# Tuning a nanobody against a Halolamina dUTPase

The target is deoxyuridine 5'-triphosphate nucleotidohydrolase from Halolamina, an enzyme that breaks down dUTP and so helps keep uracil out of DNA.

Target sequence: MFRSGAEVAAAVDGADDDVVQPNGVDLTLDAVFEQTSPGYVGRDGKSVGERSEIAPHGDDPPIYRLEPGDYVVRYGERLAVPEDSVGFVLPRSTLLRNTCSLDTAVWDAGYEGRGEGLLQVGRAIEIEQGARIGQFVLADAEHEGTYDGEYQGEN

The binder is a 123-residue nanobody with three binding loops, CDR1 to CDR3.

Starting design: QVQLVESGGGLAKPGGSLRLSCVATGTIFSDDIVGWYRQAPGKDRELVAEIFSLGRINYADSVKGRFTISRDDAKNAVYLQMSDLKSEDTAVYYCNIDILEPDSDPGRYETYWGQGTRVTVSS

Computed backbone of the complex, before any changes:
Amino acid sequence: MFRSGAEVAAAVDGADDDVVQPNGVDLTLDAVFEQTSPGYVGRDGKSVGERSEIAPHGDDPPIYRLEPGDYVVRYGERLAVPEDSVGFVLPRSTLLRNTCSLDTAVWDAGYEGRGEGLLQVGRAIEIEQGARIGQFVLADAEHEGTYDGEYQGEN
Amino acid sequence: QVQLVESGGGLAKPGGSLRLSCVATGTIFSDDIVGWYRQAPGKDRELVAEIFSLGRINYADSVKGRFTISRDDAKNAVYLQMSDLKSEDTAVYYCNIDILEPDSDPGRYETYWGQGTRVTVSS
């Protein structure tokens, strides 16, 4: 069962009331990065390539002018996935309708901090810093097996 | 492992000045966000100031024009110069850093907090 927007809002620090949706909370664009060297994914190890932060244009508000390509984005909100939940970030439909996509991984119970996503730009777009680009949702989850699990050590 | 140690708190009179320091051990990444928060008795922790990797600075309205945040990456340090202190600035001040965790899945910035330094402003 997906949580209500009010329940999701309790998991998001710094969210404005205006970003609460019926079953989620909108997340904003805080920063944009481009990868500048290759990464590695192996059976036993991994590394993420180097990256460079893209400066926005202007200052009232700052605006990202993005050419077609792939970007890592940082969301503006700190969030914490409850112990009984799993999280997802799905793209706002305005991005999809402008030929962009926003991809995420699974956000496990106990996940805490500011998150990142993959923004794929199909056609040039302007996005203000602070614009809503995705929606954070929570589903009830029965997590695997050990009651001494990895999440319990964070206190 | 990242650890943060604050110093420079103490007693000040209204209109006075204090300089808070926070020294990190471990790594400060180029994409990090460093800042100062405060918590007065019976109140929630609130942002005071933060500084981003590209030099963007955000101040709480209540301290704008009186406080200055700065960072010294060579010393792994962040500073808060407090001037024109008021009684309402009395709080425990915490430094923090959001660092991208390279092994996180999905990628996330983990927040580290210091233990706090007390500032008291009274006549």

Numbering runs sequentially along each chain, without an antibody scheme. The target site lies mostly on strands and neighboring loops, where Arg51, Arg74, Arg78 and Arg114 mix with acidic Glu53 and Glu116 and aromatic Trp107 and Tyr111.

Each variant is built on the running best and compared with it. The structures and binding effects described here, however plausible, are computed rather than measured.

## 1. D31E

In CDR1, Asp31 touches the target's Phe33, forms a salt bridge with Arg51 and sits near negatively charged Glu53. Introduced into the binder, D31E improves predicted affinity and is carried forward.

Glu31 keeps the bridge, rests against the target's Arg51 and no longer crowds Glu53. The longer side chain probably preserves the attraction while easing the repulsion.

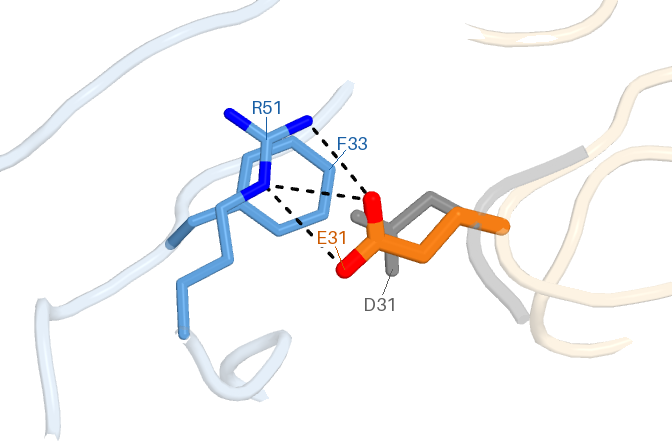
D31E with the old side chain in gray, the new one in orange, and the target's Phe33 and Arg51 in blue. Each close-up shows one of several predicted models, with close polar atoms joined by dashes; a bond that most other predictions lack is treated as absent in the text.

## 2. S104T

Ser104 in CDR3 only grazes the target's Lys46. The computed binding call for S104T is a loss, so serine stays.

Thr104 makes no lasting contact, and the target's Tyr111 loses its contact with binder Pro106 while gaining a hydrogen bond to the backbone of binder Tyr109. The branched side chain may reshape the loop unfavorably.

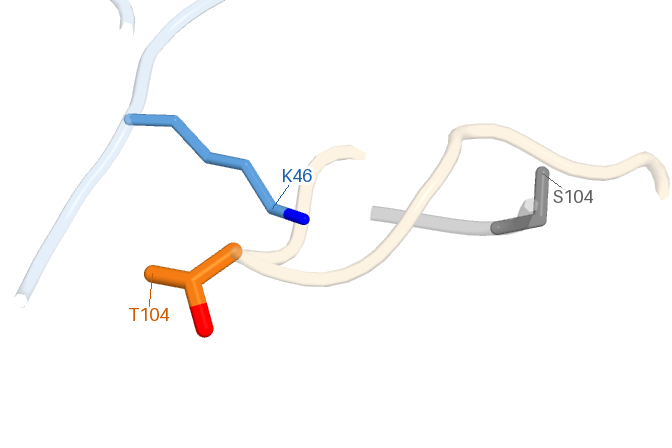
S104T beside the target's Lys46, with the old binder laid onto the new pose.

## 3. P106I

Pro106 in CDR3 lies against the target's Ala105, Trp107 and Tyr111. In the modelled complex, P106I is an affinity-neutral change and is not kept.

Ile106 finds no stable partner, but binder Arg108 gains a salt bridge to the target's Asp108. This and other new contacts may offset the lost packing.

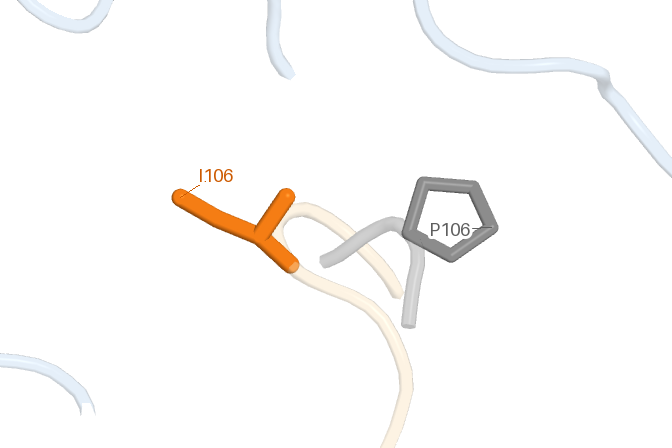
P106I with the old binder laid onto the new pose and no target residue close enough to draw.

## 4. E101Q+P106I+G107P+R108G

Within CDR3, Glu101 has no steady contact, Pro106 and Arg108 both touch the target's Tyr111, and the Gly107 backbone hydrogen bonds to the target's Tyr111 and Glu116. Should these mutations be made together, recognition is predicted to improve. All four are carried forward.

The pose shifts. Ile106 now meets the target's Tyr111 and Tyr147, while Pro107 nestles against Trp107 and Tyr111 and retains the backbone bond to Glu116. Binder Gln101 stays free, Gly108 makes only glancing contact, and Glu31 loses its packing and a backbone bond. A better nonpolar fit to the aromatic patch could explain the gain, though no single mutation can take the credit.

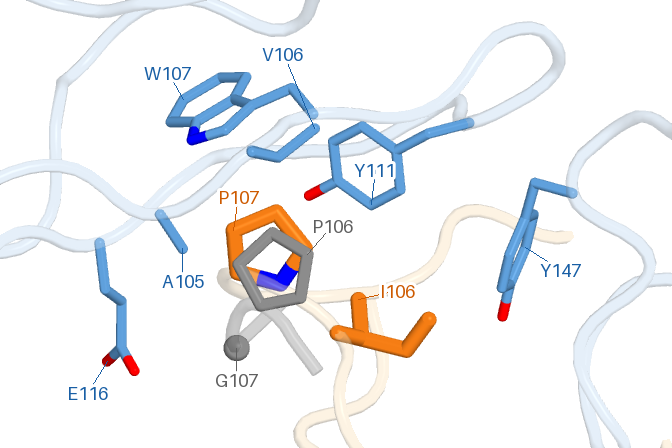
G107P and P106I among target residues including Trp107, Tyr111, Glu116 and Tyr147.

## 5. E110R

Glu110 in CDR3 hydrogen bonds to the target's Tyr147 and the backbone of Gln152. With E110R in place, predicted binding stays level, and the running best is unchanged.

Arg110 exchanges those bonds for a salt bridge to the target's Asp148, apparently an even trade.

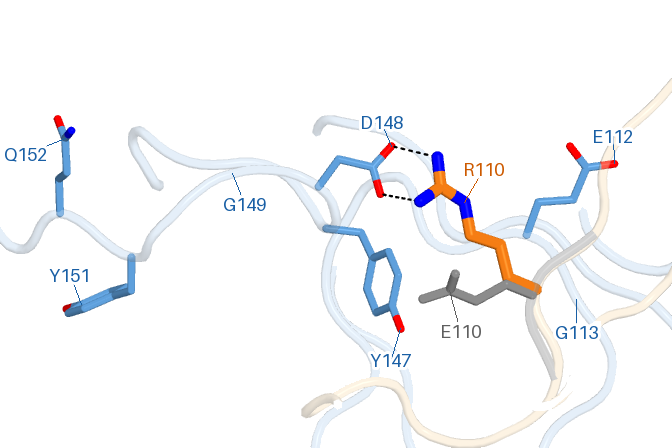
E110R among target residues including Tyr147, Asp148 and Gln152.

## 6. D98N

Asp98 in CDR3 forms salt bridges with the target's Arg78 and Arg114. Taken alone, D98N is expected to bind far less tightly than the running best, and it is dropped.

Asn98 loses both bridges and merely brushes the target's Arg78. Because asparagine is about the size of aspartate, the missing charge is the likely cause.

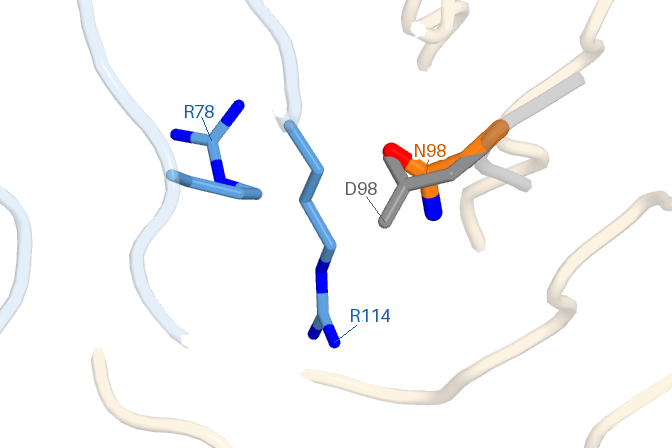
D98N with the target's Arg78 and Arg114.

## 7. D98E+Q101I+E110L+T111K

In CDR3, Asp98 bridges the two target arginines and Gln101 is free. Glu110 bonds to the target's Tyr147 and Gln152, and Thr111 to its Arg78, Glu112 and Gln152. Introduced together, these mutations leave predicted affinity conserved and are not adopted.

Glu98 holds both bridges, Ile101 remains free, and Leu110 touches the target's Tyr151. Lys111 brings a positive charge near the target's Arg78. Gains and penalties may cancel, but glutamate at 98 seems tolerable in this setting.

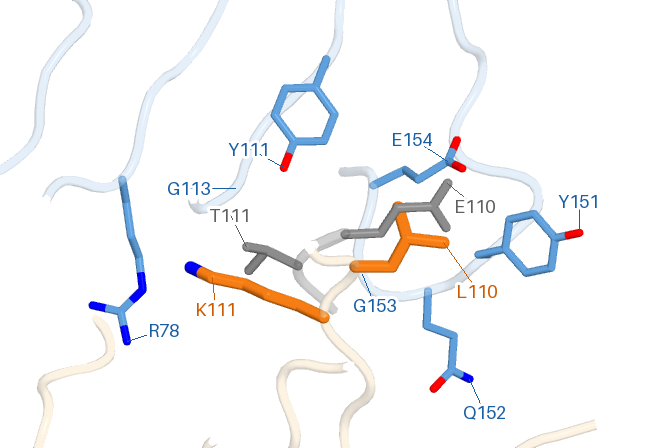
T111K and E110L among target residues including Arg78, Tyr151 and Gly153.

## 8. F52H+D103Y+E110P+Y112F

Phe52 in CDR2 leans on the target's Arg74. In CDR3, Asp103 skims the target's Lys46, while Glu110 and Tyr112 both bond to its Gln152 backbone. The predicted binding call for this set is a loss, and it is discarded.

His52 hydrogen bonds to the target's Arg74, Tyr103 lies along its Lys46 and Ser47, and Pro110 and Phe112 meet its Tyr151. These contacts may not repay the lost hydrogen bonds, although the four effects cannot be separated.

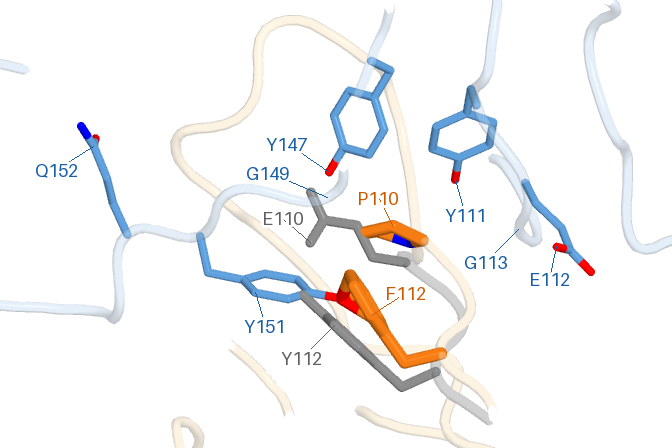
E110P and Y112F among target residues including Tyr111, Tyr147, Tyr151 and Gln152.

## 9. P102T

Pro102 in CDR3 sits at the edge of contact with the target's Ser47 and Val48. For the modelled complex, P102T is affinity-neutral, so proline remains.

Thr102 makes a backbone hydrogen bond with the target's Val48. Giving up proline's rigidity may cost about as much as the bond provides.

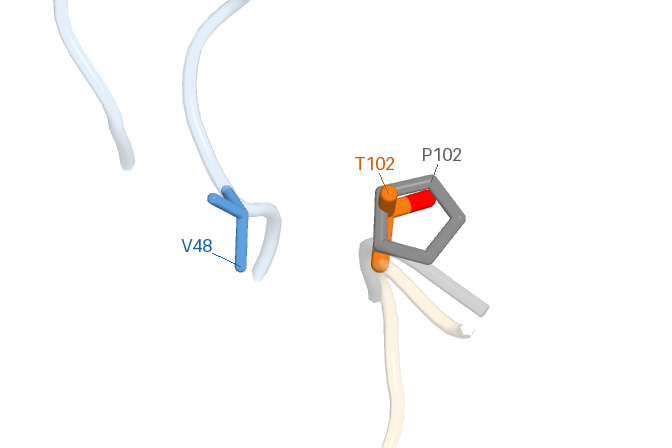
P102T beside the target's Val48.

## 10. L54N

Leu54 in CDR2 rests against the target's Glu53. Should L54N be made, recognition is expected to improve, and this variant becomes the running best.

Asn54 hydrogen bonds to that same glutamate. An amide that donates hydrogen bonds probably suits a carboxylate better than a hydrocarbon does.

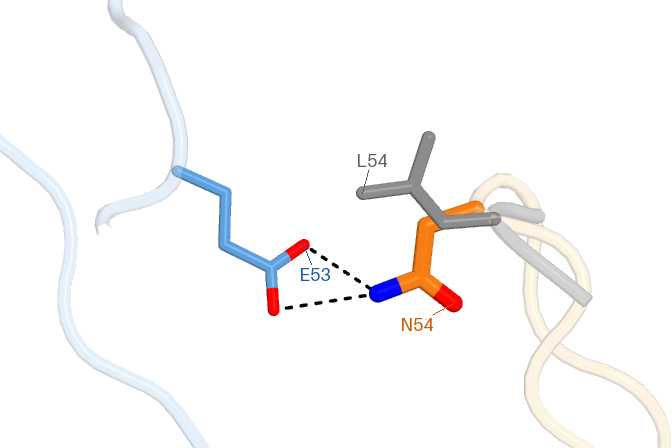
L54N beside the target's Glu53.

## 11. P102T with Asn54 present

Binder Pro102 still lightly touches the target's Val48. With P102T in place, computed binding stays level, and the mutation is left out.

Thr102 again forms the backbone bond and now also presses against Val48, with no evident net benefit.

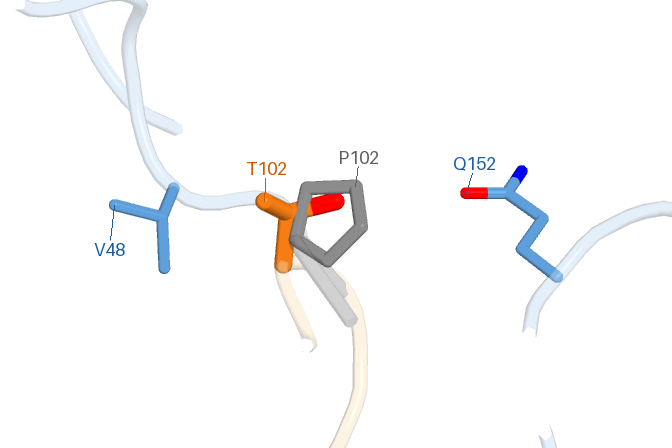
P102T with the target's Val48 and Gln152.

## 12. V34M

Val34 in CDR1 has no persistent target contact. Taken alone, V34M is predicted to bind about as tightly as the running best and is not retained.

Met34 does not engage the target either, which likely explains the indifference.

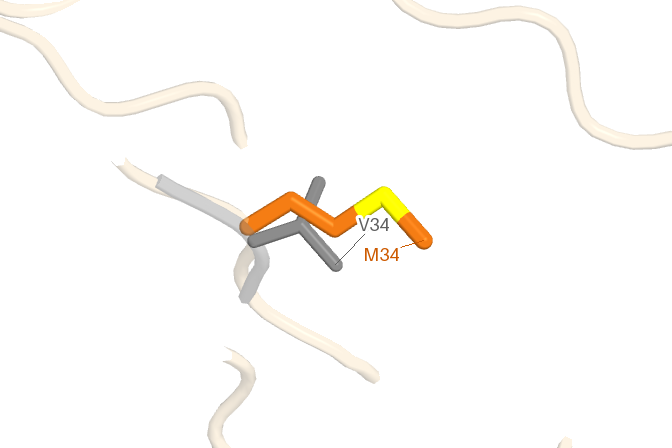
V34M, with no target residue near enough to draw.

## 13. N58K+P102T

Asn58 in CDR2 has no regular partner, and Pro102 in CDR3 grazes the target's Val48. Introduced as a pair, N58K+P102T conserves predicted affinity. Neither is kept.

Lys58 stays unpaired and Thr102 repeats its Val48 contacts, again suggesting that an extra hydrogen bond need not help.

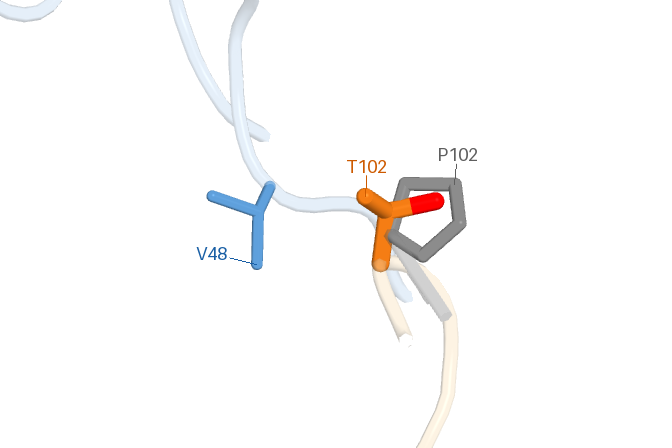
P102T next to the target's Val48.

## 14. D32N+E110R

Asp32 in CDR1 makes no steady contact, and Glu110 in CDR3 by now only skirts the target's Tyr111, Glu112 and Gly113. The computed binding call for D32N+E110R is a gain, and both are carried forward.

Asn32 remains free, Arg110 just reaches the target's Glu112, Gly113 and Asp148, and binder Asp103 gains a salt bridge to the target's Lys46. Direct contacts at the mutated positions explain little, though less negative charge near an acidic target may help. E110R alone was neutral on an earlier design, so the credit here remains unassigned.

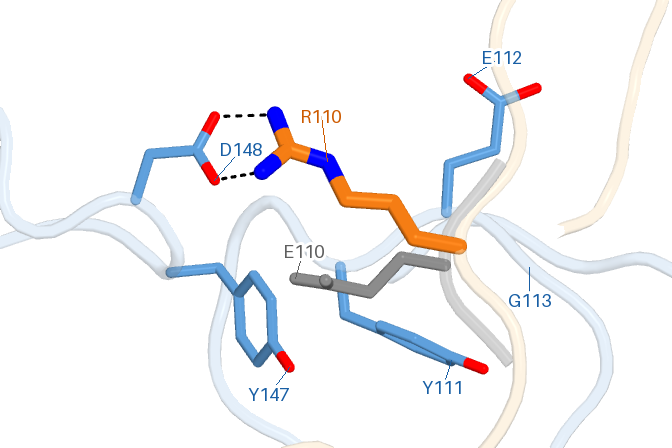
E110R among target residues including Glu112, Gly113 and Asp148.

## 15. N54D+D98E+I99V+P107G

Binder Asn54 bonds to the target's Glu53, Asp98 bridges its Arg78 and Arg114, Ile99 is free, and Pro107 covers the aromatic patch. In the modelled complex, this variant is a strongly affinity-reducing change and is rejected.

Asp54 puts like charge beside the target's Glu53, Glu98 bridges only its Arg114, Val99 stays free, and Gly107 keeps the backbone bond but gives up the aromatic contacts. Repulsion, a lost bridge and lost packing could all contribute.

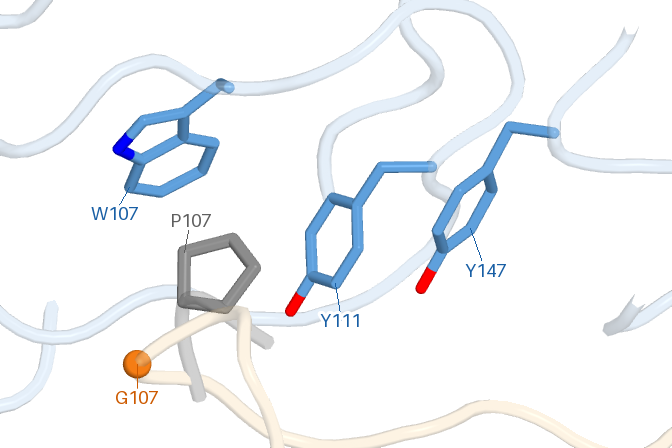
P107G with the target's Trp107, Tyr111 and Tyr147.

## 16. I33V+D98L

Ile33 in CDR1 lies against the target's Arg74 and Arg114, while Asp98 in CDR3 pairs with its Arg78 and Arg114. Should both mutations be made, predicted recognition deteriorates sharply, so the running best stands.

The shorter Val33 loses contact. Leu98 touches the target's Gly113 and Arg114 but cannot form salt bridges, and binder Thr111 lets go of Arg78. As with D98N, lost charge is a likely cause, perhaps compounded by lost packing.

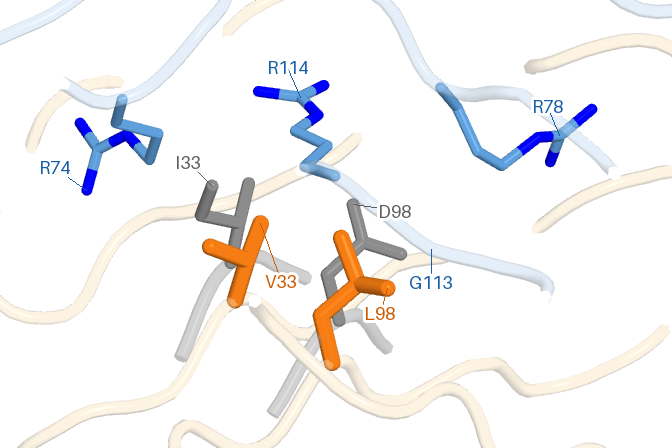
D98L and I33V with the target's Arg74, Arg78, Gly113 and Arg114.

## 17. E50Q

Glu50 in CDR2 forms a salt bridge with the target's Arg114. With E50Q in place, predicted binding falls, and glutamate stays.

Gln50 hardly reaches that arginine, and binder Tyr37 and Asp98 lose their bonds to the target's Arg78. The charge at 50 appears to support a wider network.

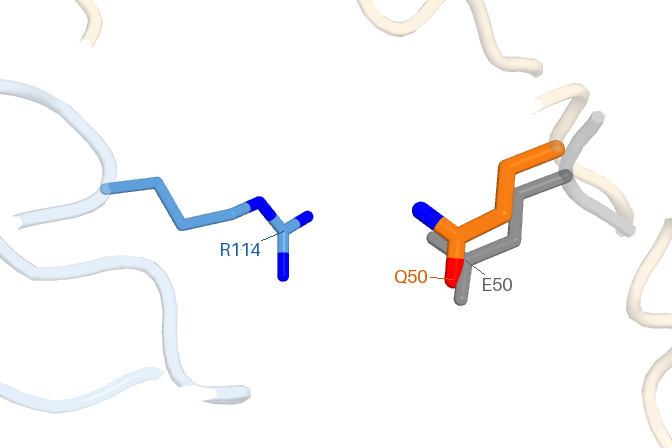
E50Q beside the target's Arg114.

## What this target wants from a binder

The overall best is variant 14, which carries D31E+D32N+L54N+E101Q+P106I+G107P+R108G+E110R. It is predicted to bind far better than the start, with a confidently modelled interface.

Final design: QVQLVESGGGLAKPGGSLRLSCVATGTIFSENIVGWYRQAPGKDRELVAEIFSNGRINYADSVKGRFTISRDDAKNAVYLQMSDLKSEDTAVYYCNIDILQPDSDIPGYRTYWGQGTRVTVSS

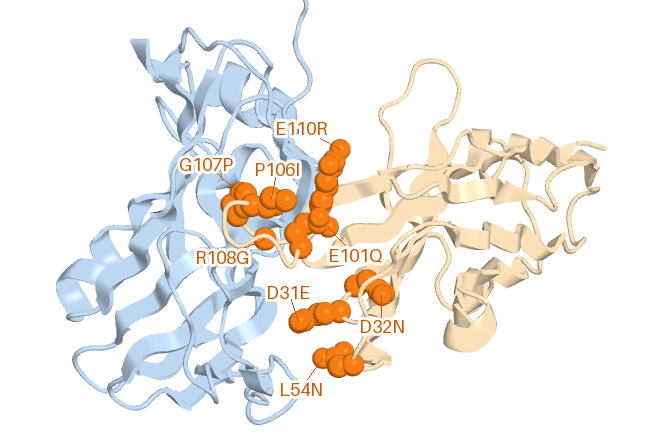
The final complex, with the target in pale blue, the binder in pale orange and side chains that differ from the start as orange spheres.

Above all, the predictions favor acidic side chains facing the target's arginines: Asp98 for Arg78 and Arg114, Glu50 for Arg114, and Glu31 for Arg51. Around them, binder Ile33, Phe52 and Tyr109 line the target's Arg74, while binder Tyr37, Thr111 and Trp113 surround its Arg78, though none of these supporting positions is tested alone.

They also favor a neutral hydrogen bond donor at binder position 54, opposite the target's Glu53. Nonpolar Ile106 and Pro107, as part of a jointly remodelled CDR3, appear to suit the target's patch of Trp107, Tyr111 and Tyr147.

The predictions argue against neutralizing binder positions 50 or 98, and against threonine at 104. Less directly, they discourage an acid close to the target's Glu53 and smaller side chains at binder positions 33 and 107. The substitutions tried at binder positions 34, 58 and 102 offer no predicted advantage, even when they add contacts.